Scientist: The site on this PRC-barrel domain-containing protein mixes a proline-rich loop with strands bearing both hydrophobic and charged side chains. An antibody has to cover the nonpolar parts without burying polar groups that are left unpaired. Here are the sequences.

Target: MPIGVSVSSPPHPGFGTRVRDRRDGRIGTIAGQLVEHDSESGRLLRRRVFVRPLGGGLEWEAGPKDLEAA

Starting Fv: VH: QVQLQQSGPRLVRPSQTLSLTCAISGDSDSKGLYSLSWIRQSPSRGLEWLGRTYPHDTGGNKYAVSVESRITVNPDTSRNQFTLQLNSVTPEDTALYYCARGDLLAPPDDEVFYWGQGTLVTVSS VL: QSALTQPASVSGSPGQSITISCTGTSSDVRNLGFVHWYQQHPDKAPKVLLYEDSDRSSGVSSRFSGSKSGNTASLTISGLQAEDQADYHCQSYDRDGIWVFGGGTKLTVL

The two are predicted to dock like this:
Amino acid sequence: MPIGVSVSSPPHPGFGTRVRDRRDGRIGTIAGQLVEHDSESGRLLRRRVFVRPLGGGLEWEAGPKDLEAA
Amino acid sequence: QVQLQQSGPRLVRPSQTLSLTCAISGDSDSKGLYSLSWIRQSPSRGLEWLGRTYPHDTGGNKYAVSVESRITVNPDTSRNQFTLQLNSVTPEDTALYYCARGDLLAPPDDEVFYWGQGTLVTVSS
Amino acid sequence: QSALTQPASVSGSPGQSITISCTGTSSDVRNLGFVHWYQQHPDKAPKVLLYEDSDRSSGVSSRFSGSKSGNTASLTISGLQAEDQADYHCQSYDRDGIWVFGGGTKLTVL
Repeated sequence: MPIGVSVSSPPHPGFGTRVRDRRDGRIGTIAGQLVEHDSESGRLLRRRVFVRPLGGGLEWEAGPKDLEAA
Repeated sequence: QVQLQQSGPRLVRPSQTLSLTCAISGDSDSKGLYSLSWIRQSPSRGLEWLGRTYPHDTGGNKYAVSVESRITVNPDTSRNQFTLQLNSVTPEDTALYYCARGDLLAPPDDEVFYWGQGTLVTVSS
Repeated sequence: QSALTQPASVSGSPGQSITISCTGTSSDVRNLGFVHWYQQHPDKAPKVLLYEDSDRSSGVSSRFSGSKSGNTASLTISGLQAEDQADYHCQSYDRDGIWVFGGGTKLTVL
């Protein structure tokens, strides 16, 4: 599939930091990210941030603009 | 746009405490998530990161091993500032000190890092 | 001692392309993570040029590009101009998230 998107999973500089999801008020800690670039131009396309619930359980995905300091 | 303005003494005597303040202005997003760091620069050591705080989670403070016994970085969110305290200074602590901000939730088109103007601190008798 | 190795100096003439390398040299940086690049003119604070290996900071010319292969990151400046004469620093992180800087590279434009 010649889609031209490369995906990497580098450490998030805010790993472990408490955040709130603006969409619904959930609170958790930043647990990781996936970063997508255009394979040909190298341009940053998007960040997918993963958040871990405070009490544990399944992580959920948010965009950077969905999250705020808690 | 975000700007960092430093203040503090330029001369400190050995064994005393070096204290610097960094004021943050131009930030329209009070709920933003960012780190606040102190970095210093000298001819013999180059750039050296000293430590950081997160204004909303000081439990995440971290300091470089070389200074961790002598350093404190504290946010003062009521004044939109943060401080460096470095205790028991020696002439080896003479350097150009910078504060810096790293935005942790910057979307692709936003600026990620901001630096203060620098403060030259001399430690001498 | 620097955990990241950069050449001490590099030179080029106007219009040429130059490349500055940044290599992880300690066990704490053996899997080189994200690398950031800073430009520093005399008596000025460092300014971020590239973050996360290759992403340009706002307002940075496309003449500046970055790449990473293995444990070495590279900053390339094409179409070299007089105002590019400055010190260039790379920065990454050790396993504990401590910032580590390269020793810096002085770029001279002939």

Colleague: Everything I describe, structure and outcome alike, comes from a prediction model rather than a binding measurement. Numbering runs sequentially along each chain, and each round is compared with the parent, the best design up to that point.

Scientist: What happens with VH Leu105Phe, VH Pro108Ala and VL Glu52Arg?

Colleague: The combination is predicted to be deleterious. It adds an aromatic ring and removes a proline in CDR-H3, and reverses a charge in CDR-L2. Neither the start nor this variant is placed reliably on the target, so contacts cannot explain the result.

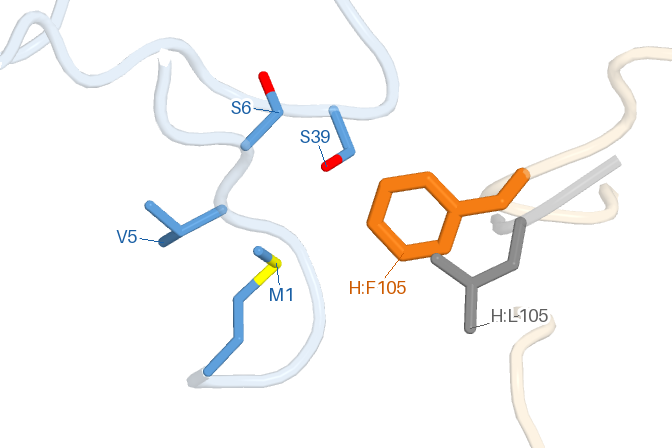
VH Leu105Phe near target Met1, Val5, Ser6 and Ser39, with the parent overlaid on the variant's pose (old side chain gray, new orange, target residues blue). Throughout, dashed lines are the polar contacts of just the one model drawn; only those that persist from model to model count as bonds in the text.

Scientist: And VH Leu33Tyr and Asp57Leu with VL Tyr51Asn?

Colleague: These are also predicted to be deleterious. CDR-H1 gains a bulky phenol, CDR-H2 loses a charge and the VL framework loses a ring. The binding mode remains uncertain, and no single mutation can be blamed.

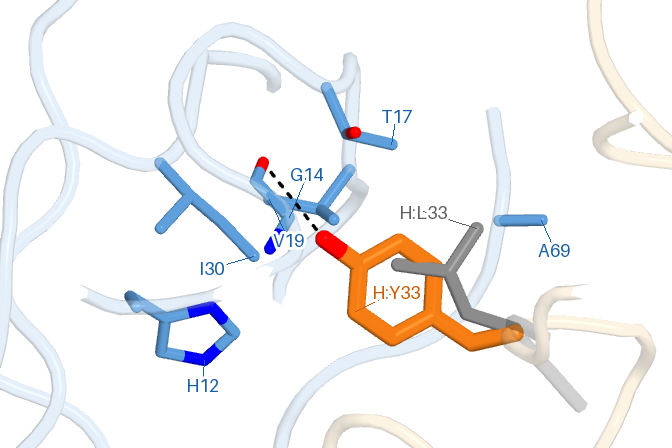
VH Leu33Tyr with target His12, Gly14, Thr17, Val19, Ile30 and Ala69.

Scientist: What about VH Lys31Leu, Gly32Ala and Pro107Ala?

Colleague: The predicted effect is deleterious. CDR-H1 becomes more hydrophobic and loses a flexible glycine, while CDR-H3 loses a proline's constraint. There is no dependable structure to show which matters.

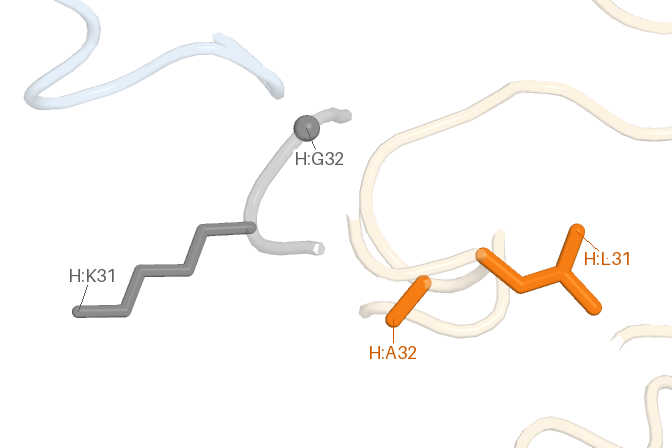
VH Lys31Leu and Gly32Ala, with the parent overlaid on the variant's pose.

Scientist: How does VH Leu105Asp fare alone?

Colleague: It is predicted to be deleterious. A carboxylate is much costlier to bury than leucine, which may be the reason, though the docking is too uncertain to confirm that.

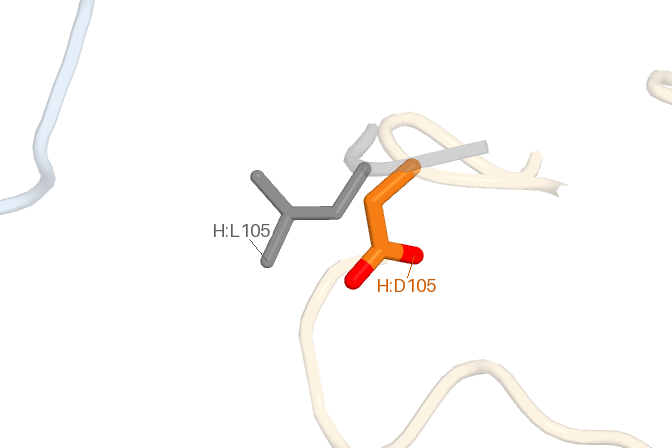
VH Leu105Asp, with the parent overlaid on the variant's pose.

Scientist: And the opposite kind of exchange, VH Asp57Ile?

Colleague: That too is predicted to be deleterious, again without trustworthy contacts. Isoleucine's side chain cannot hydrogen-bond, so this CDR-H2 position may need a polar group.

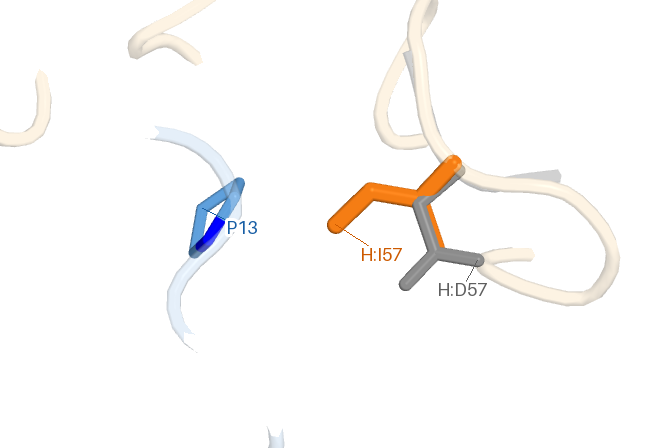
VH Asp57Ile near target Pro13, with the parent overlaid on the variant's pose.

Scientist: What of VH Lys31Leu and Leu33Met with VL Glu52Gln?

Colleague: Together they are predicted to be deleterious. Two charges disappear, and a branched side chain becomes a flexible thioether. The placement is still unresolved, leaving the cause open.

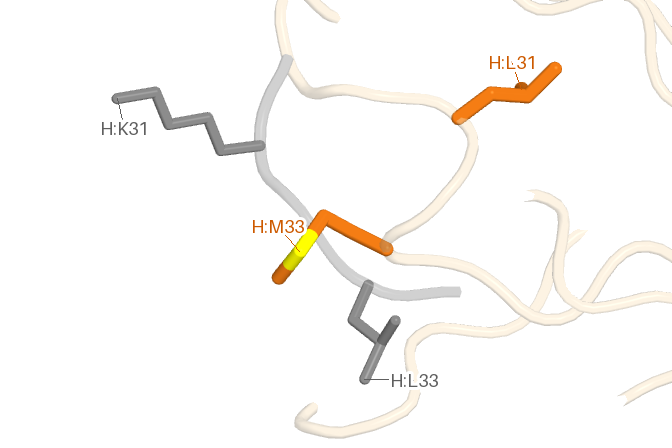
VH Leu33Met and Lys31Leu, with the parent overlaid on the variant's pose.

Scientist: The next round combines VH Asp29Leu, Leu33Ile and Leu105Gly. What follows?

Colleague: A deleterious effect is predicted. CDR-H1 loses an acid and gains a beta-branched residue, and position 105 loses its side chain altogether. The modelled complex is too doubtful to say more.

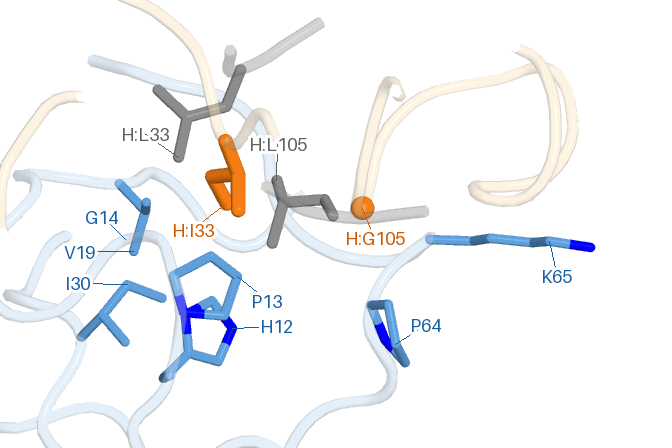
VH Leu33Ile and Leu105Gly with target residues including His12, Pro13, Val19 and Pro64.

Scientist: And VH Leu105His by itself?

Colleague: It is predicted to be deleterious, so the start remains the parent. There are no reliable contacts, but histidine retains bulk while adding polarity, which suggests that size alone is insufficient here.

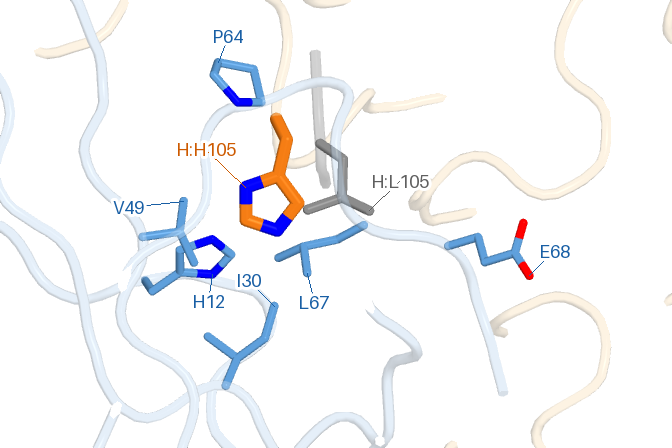
VH Leu105His with target His12, Ile30, Val49, Pro64, Leu67 and Glu68.

Scientist: What does VL Asp55Gln do?

Colleague: This mutation is predicted to be beneficial and is carried forward. Where the parent had no settled position, the Fv now docks with VL Gln55, in CDR-L2, hydrogen-bonding to the backbone of target Gly42 and Leu44 and resting against Leu44. Glutamine reaches farther than aspartate and can donate hydrogen bonds as well as accept them, which plausibly suits this loop's backbone.

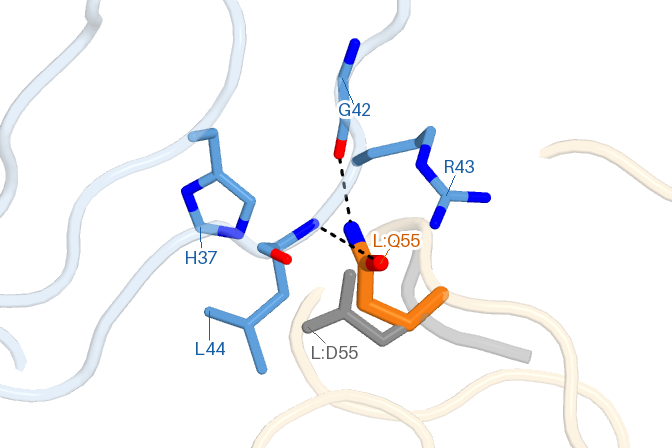
VL Asp55Gln with target His37, Gly42, Arg43 and Leu44.

Scientist: On that parent, how about VH Leu104Thr?

Colleague: It is predicted to be deleterious. VH Leu104, in CDR-H3, lies against target Pro13 and Gly14, and its backbone hydrogen-bonds to target His12. With threonine the docking becomes uncertain. A shorter, more polar side chain probably covers that loop less well.

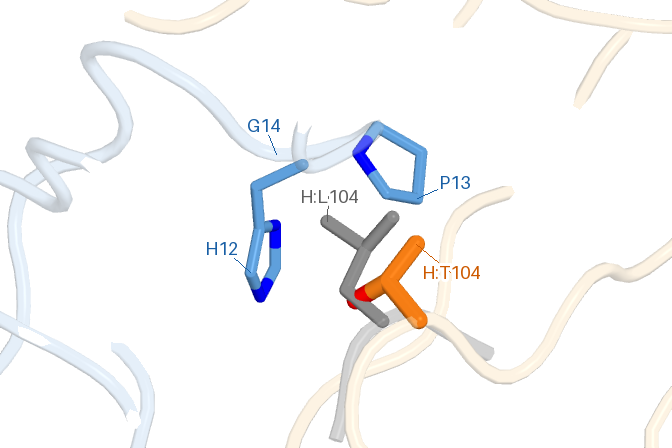
VH Leu104Thr with target His12, Pro13 and Gly14.

Scientist: And VH Tyr54His, Leu104Glu and Pro108Glu?

Colleague: The set is predicted to be deleterious. VH Tyr54, in CDR-H2, hydrogen-bonds to the backbone of target Pro13 and contacts Gly14 and Thr17, whereas histidine only grazes Thr17. VH Glu104 keeps the leucine's contacts. VH Glu108 keeps the proline's contact with target Leu44, adding one with Arg46 and a hydrogen bond to the Arg47 backbone.

Elsewhere, VH Asp29 gains a salt bridge to target Arg22, VH Leu33 shifts from target Val19 to Thr17, and VH Asp57 loses its bond to the target Arg18 backbone. The lost interactions, or the cost of partly burying new charges, may outweigh the gains, but the three mutations cannot be separated.

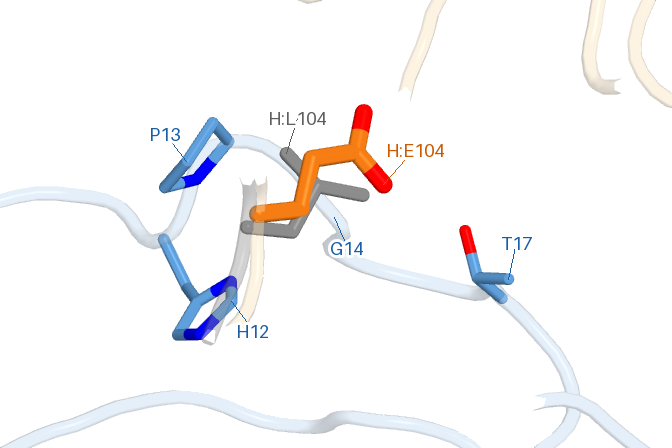
VH Leu104Glu with target His12, Pro13, Gly14 and Thr17.

Scientist: What does VH Leu105Asp do in this parent?

Colleague: Here it is predicted to be strongly deleterious. The leucine sits against target Pro64 and Leu67, and with aspartate the Fv no longer has a reliable placement. I infer that this patch needs a nonpolar partner, consistent with the earlier aspartate and histidine results.

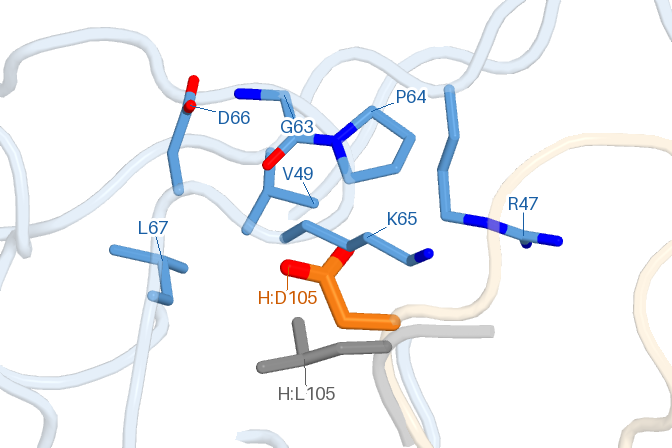
VH Leu105Asp with target residues including Arg47, Pro64, Asp66 and Leu67.

Scientist: And VH Gly102Glu?

Colleague: It is predicted to be strongly beneficial, and joins VL Gln55 in the parent. The glycine, in CDR-H3, makes no consistent target contact, while glutamate leans on target Pro13. Meanwhile, VH Lys31 loses a backbone hydrogen bond to target Ala69. Glutamate's methylenes may cover the proline ring, and replacing glycine may steady the loop, but one new contact does not fully explain so large an effect.

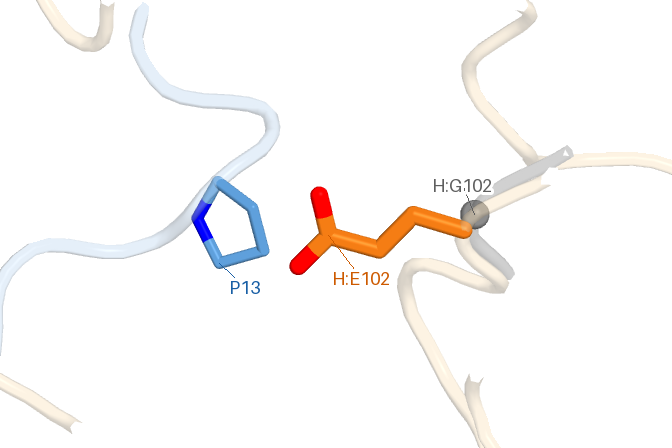
VH Gly102Glu beside target Pro13.

Scientist: What about VH Leu33Asn, Asp57Glu and Leu105Asp?

Colleague: A strongly deleterious effect is predicted. In the parent, VH Leu33 contacts target Val19, Glu68 and Ala69; VH Asp57 touches target Thr17 and bonds to the Arg18 backbone; and VH Leu105 covers target Pro64 and Leu67. The variant cannot be placed with confidence. Given its effect alone, Leu105Asp could account for much of this, so the other two are hard to judge.

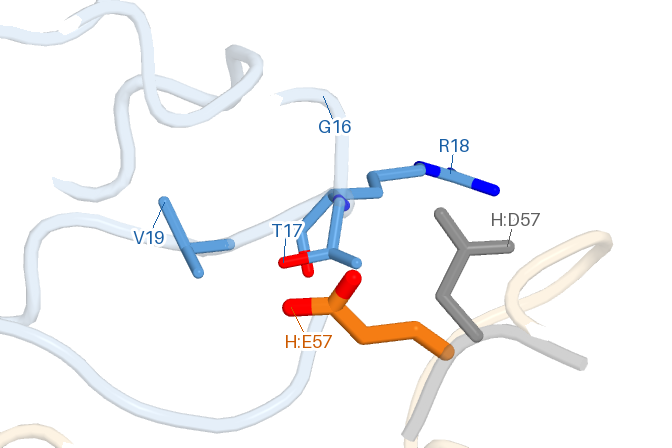
VH Asp57Glu near target Gly16, Thr17, Arg18 and Val19, with the variant overlaid on the parent's pose.

Scientist: And VH Gly32Ser and Pro107Glu with VL Gly97Leu?

Colleague: This round is predicted to be beneficial, and all three are kept. None of the old residues contacts the target consistently. Now VL Leu97, in CDR-L3, nestles against target Pro13 and Phe15, a natural hydrophobic match. VH Glu107 lies along target Lys65 and hydrogen-bonds to its backbone, while VH Ser32 just brushes target Ala69. VH Lys31 regains its backbone bond to that alanine, and VH Leu33 loses contact with target Glu68. Any of the mutations could contribute to the gain.

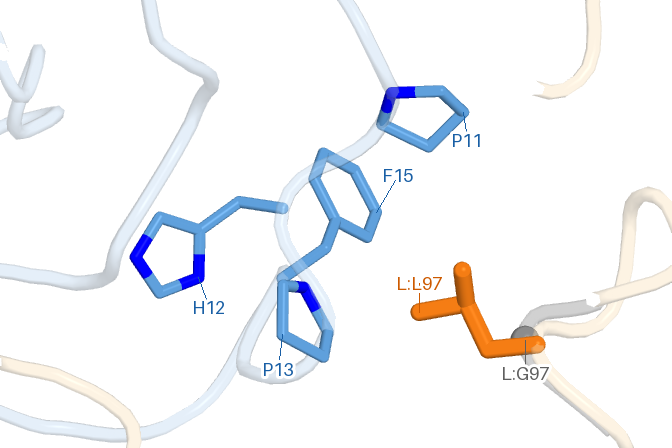
VL Gly97Leu with target Pro11, His12, Pro13 and Phe15.

Scientist: Which design comes out best overall?

Colleague: The one carrying VH Gly32Ser, Gly102Glu and Pro107Glu with VL Asp55Gln and Gly97Leu. It is predicted to be far better than the start, and its interface is modelled with confidence.

Its sequence is: VH: QVQLQQSGPRLVRPSQTLSLTCAISGDSDSKSLYSLSWIRQSPSRGLEWLGRTYPHDTGGNKYAVSVESRITVNPDTSRNQFTLQLNSVTPEDTALYYCAREDLLAEPDDEVFYWGQGTLVTVSS VL: QSALTQPASVSGSPGQSITISCTGTSSDVRNLGFVHWYQQHPDKAPKVLLYEDSQRSSGVSSRFSGSKSGNTASLTISGLQAEDQADYHCQSYDRDLIWVFGGGTKLTVL

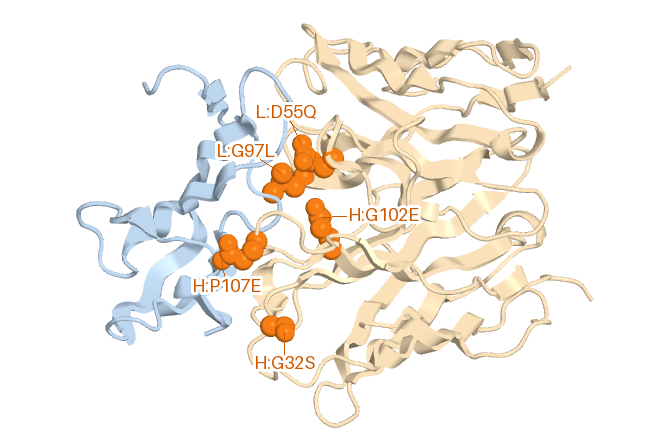
The final complex, with the target pale blue, the Fv pale orange and side chains that differ from the start as orange spheres.

Scientist: So what does this target want from a binder?

Colleague: The predictions favor enclosing the loop around target Pro13, using an aromatic hydrogen-bond donor at VH Tyr54, leucines at VH 104 and VL 97, and the long side chain of VH Glu102. They also favor aliphatic cover from VH Leu105 on target Pro64 and Leu67, and from VH Leu33 on target Val19 and Ala69.

Polar side chains that reach the target backbone complement this packing: VL Gln55, VH Asp57 and VH Glu107. The model also has VL Glu52 forming a salt bridge with target Arg47, VH His56 bonding to target Thr17, and VL Phe34 covering target Pro10, Val35 and His37. Support from single mutations is limited to VH 57, 102, 104 and 105 and VL 55.

The predictions disfavor polar replacements for the two CDR-H3 leucines, above all aspartate at VH 105, and a hydrophobic replacement for VH Asp57. They also caution against trading established interactions for new ones, since a variant can gain a salt bridge and still fare worse.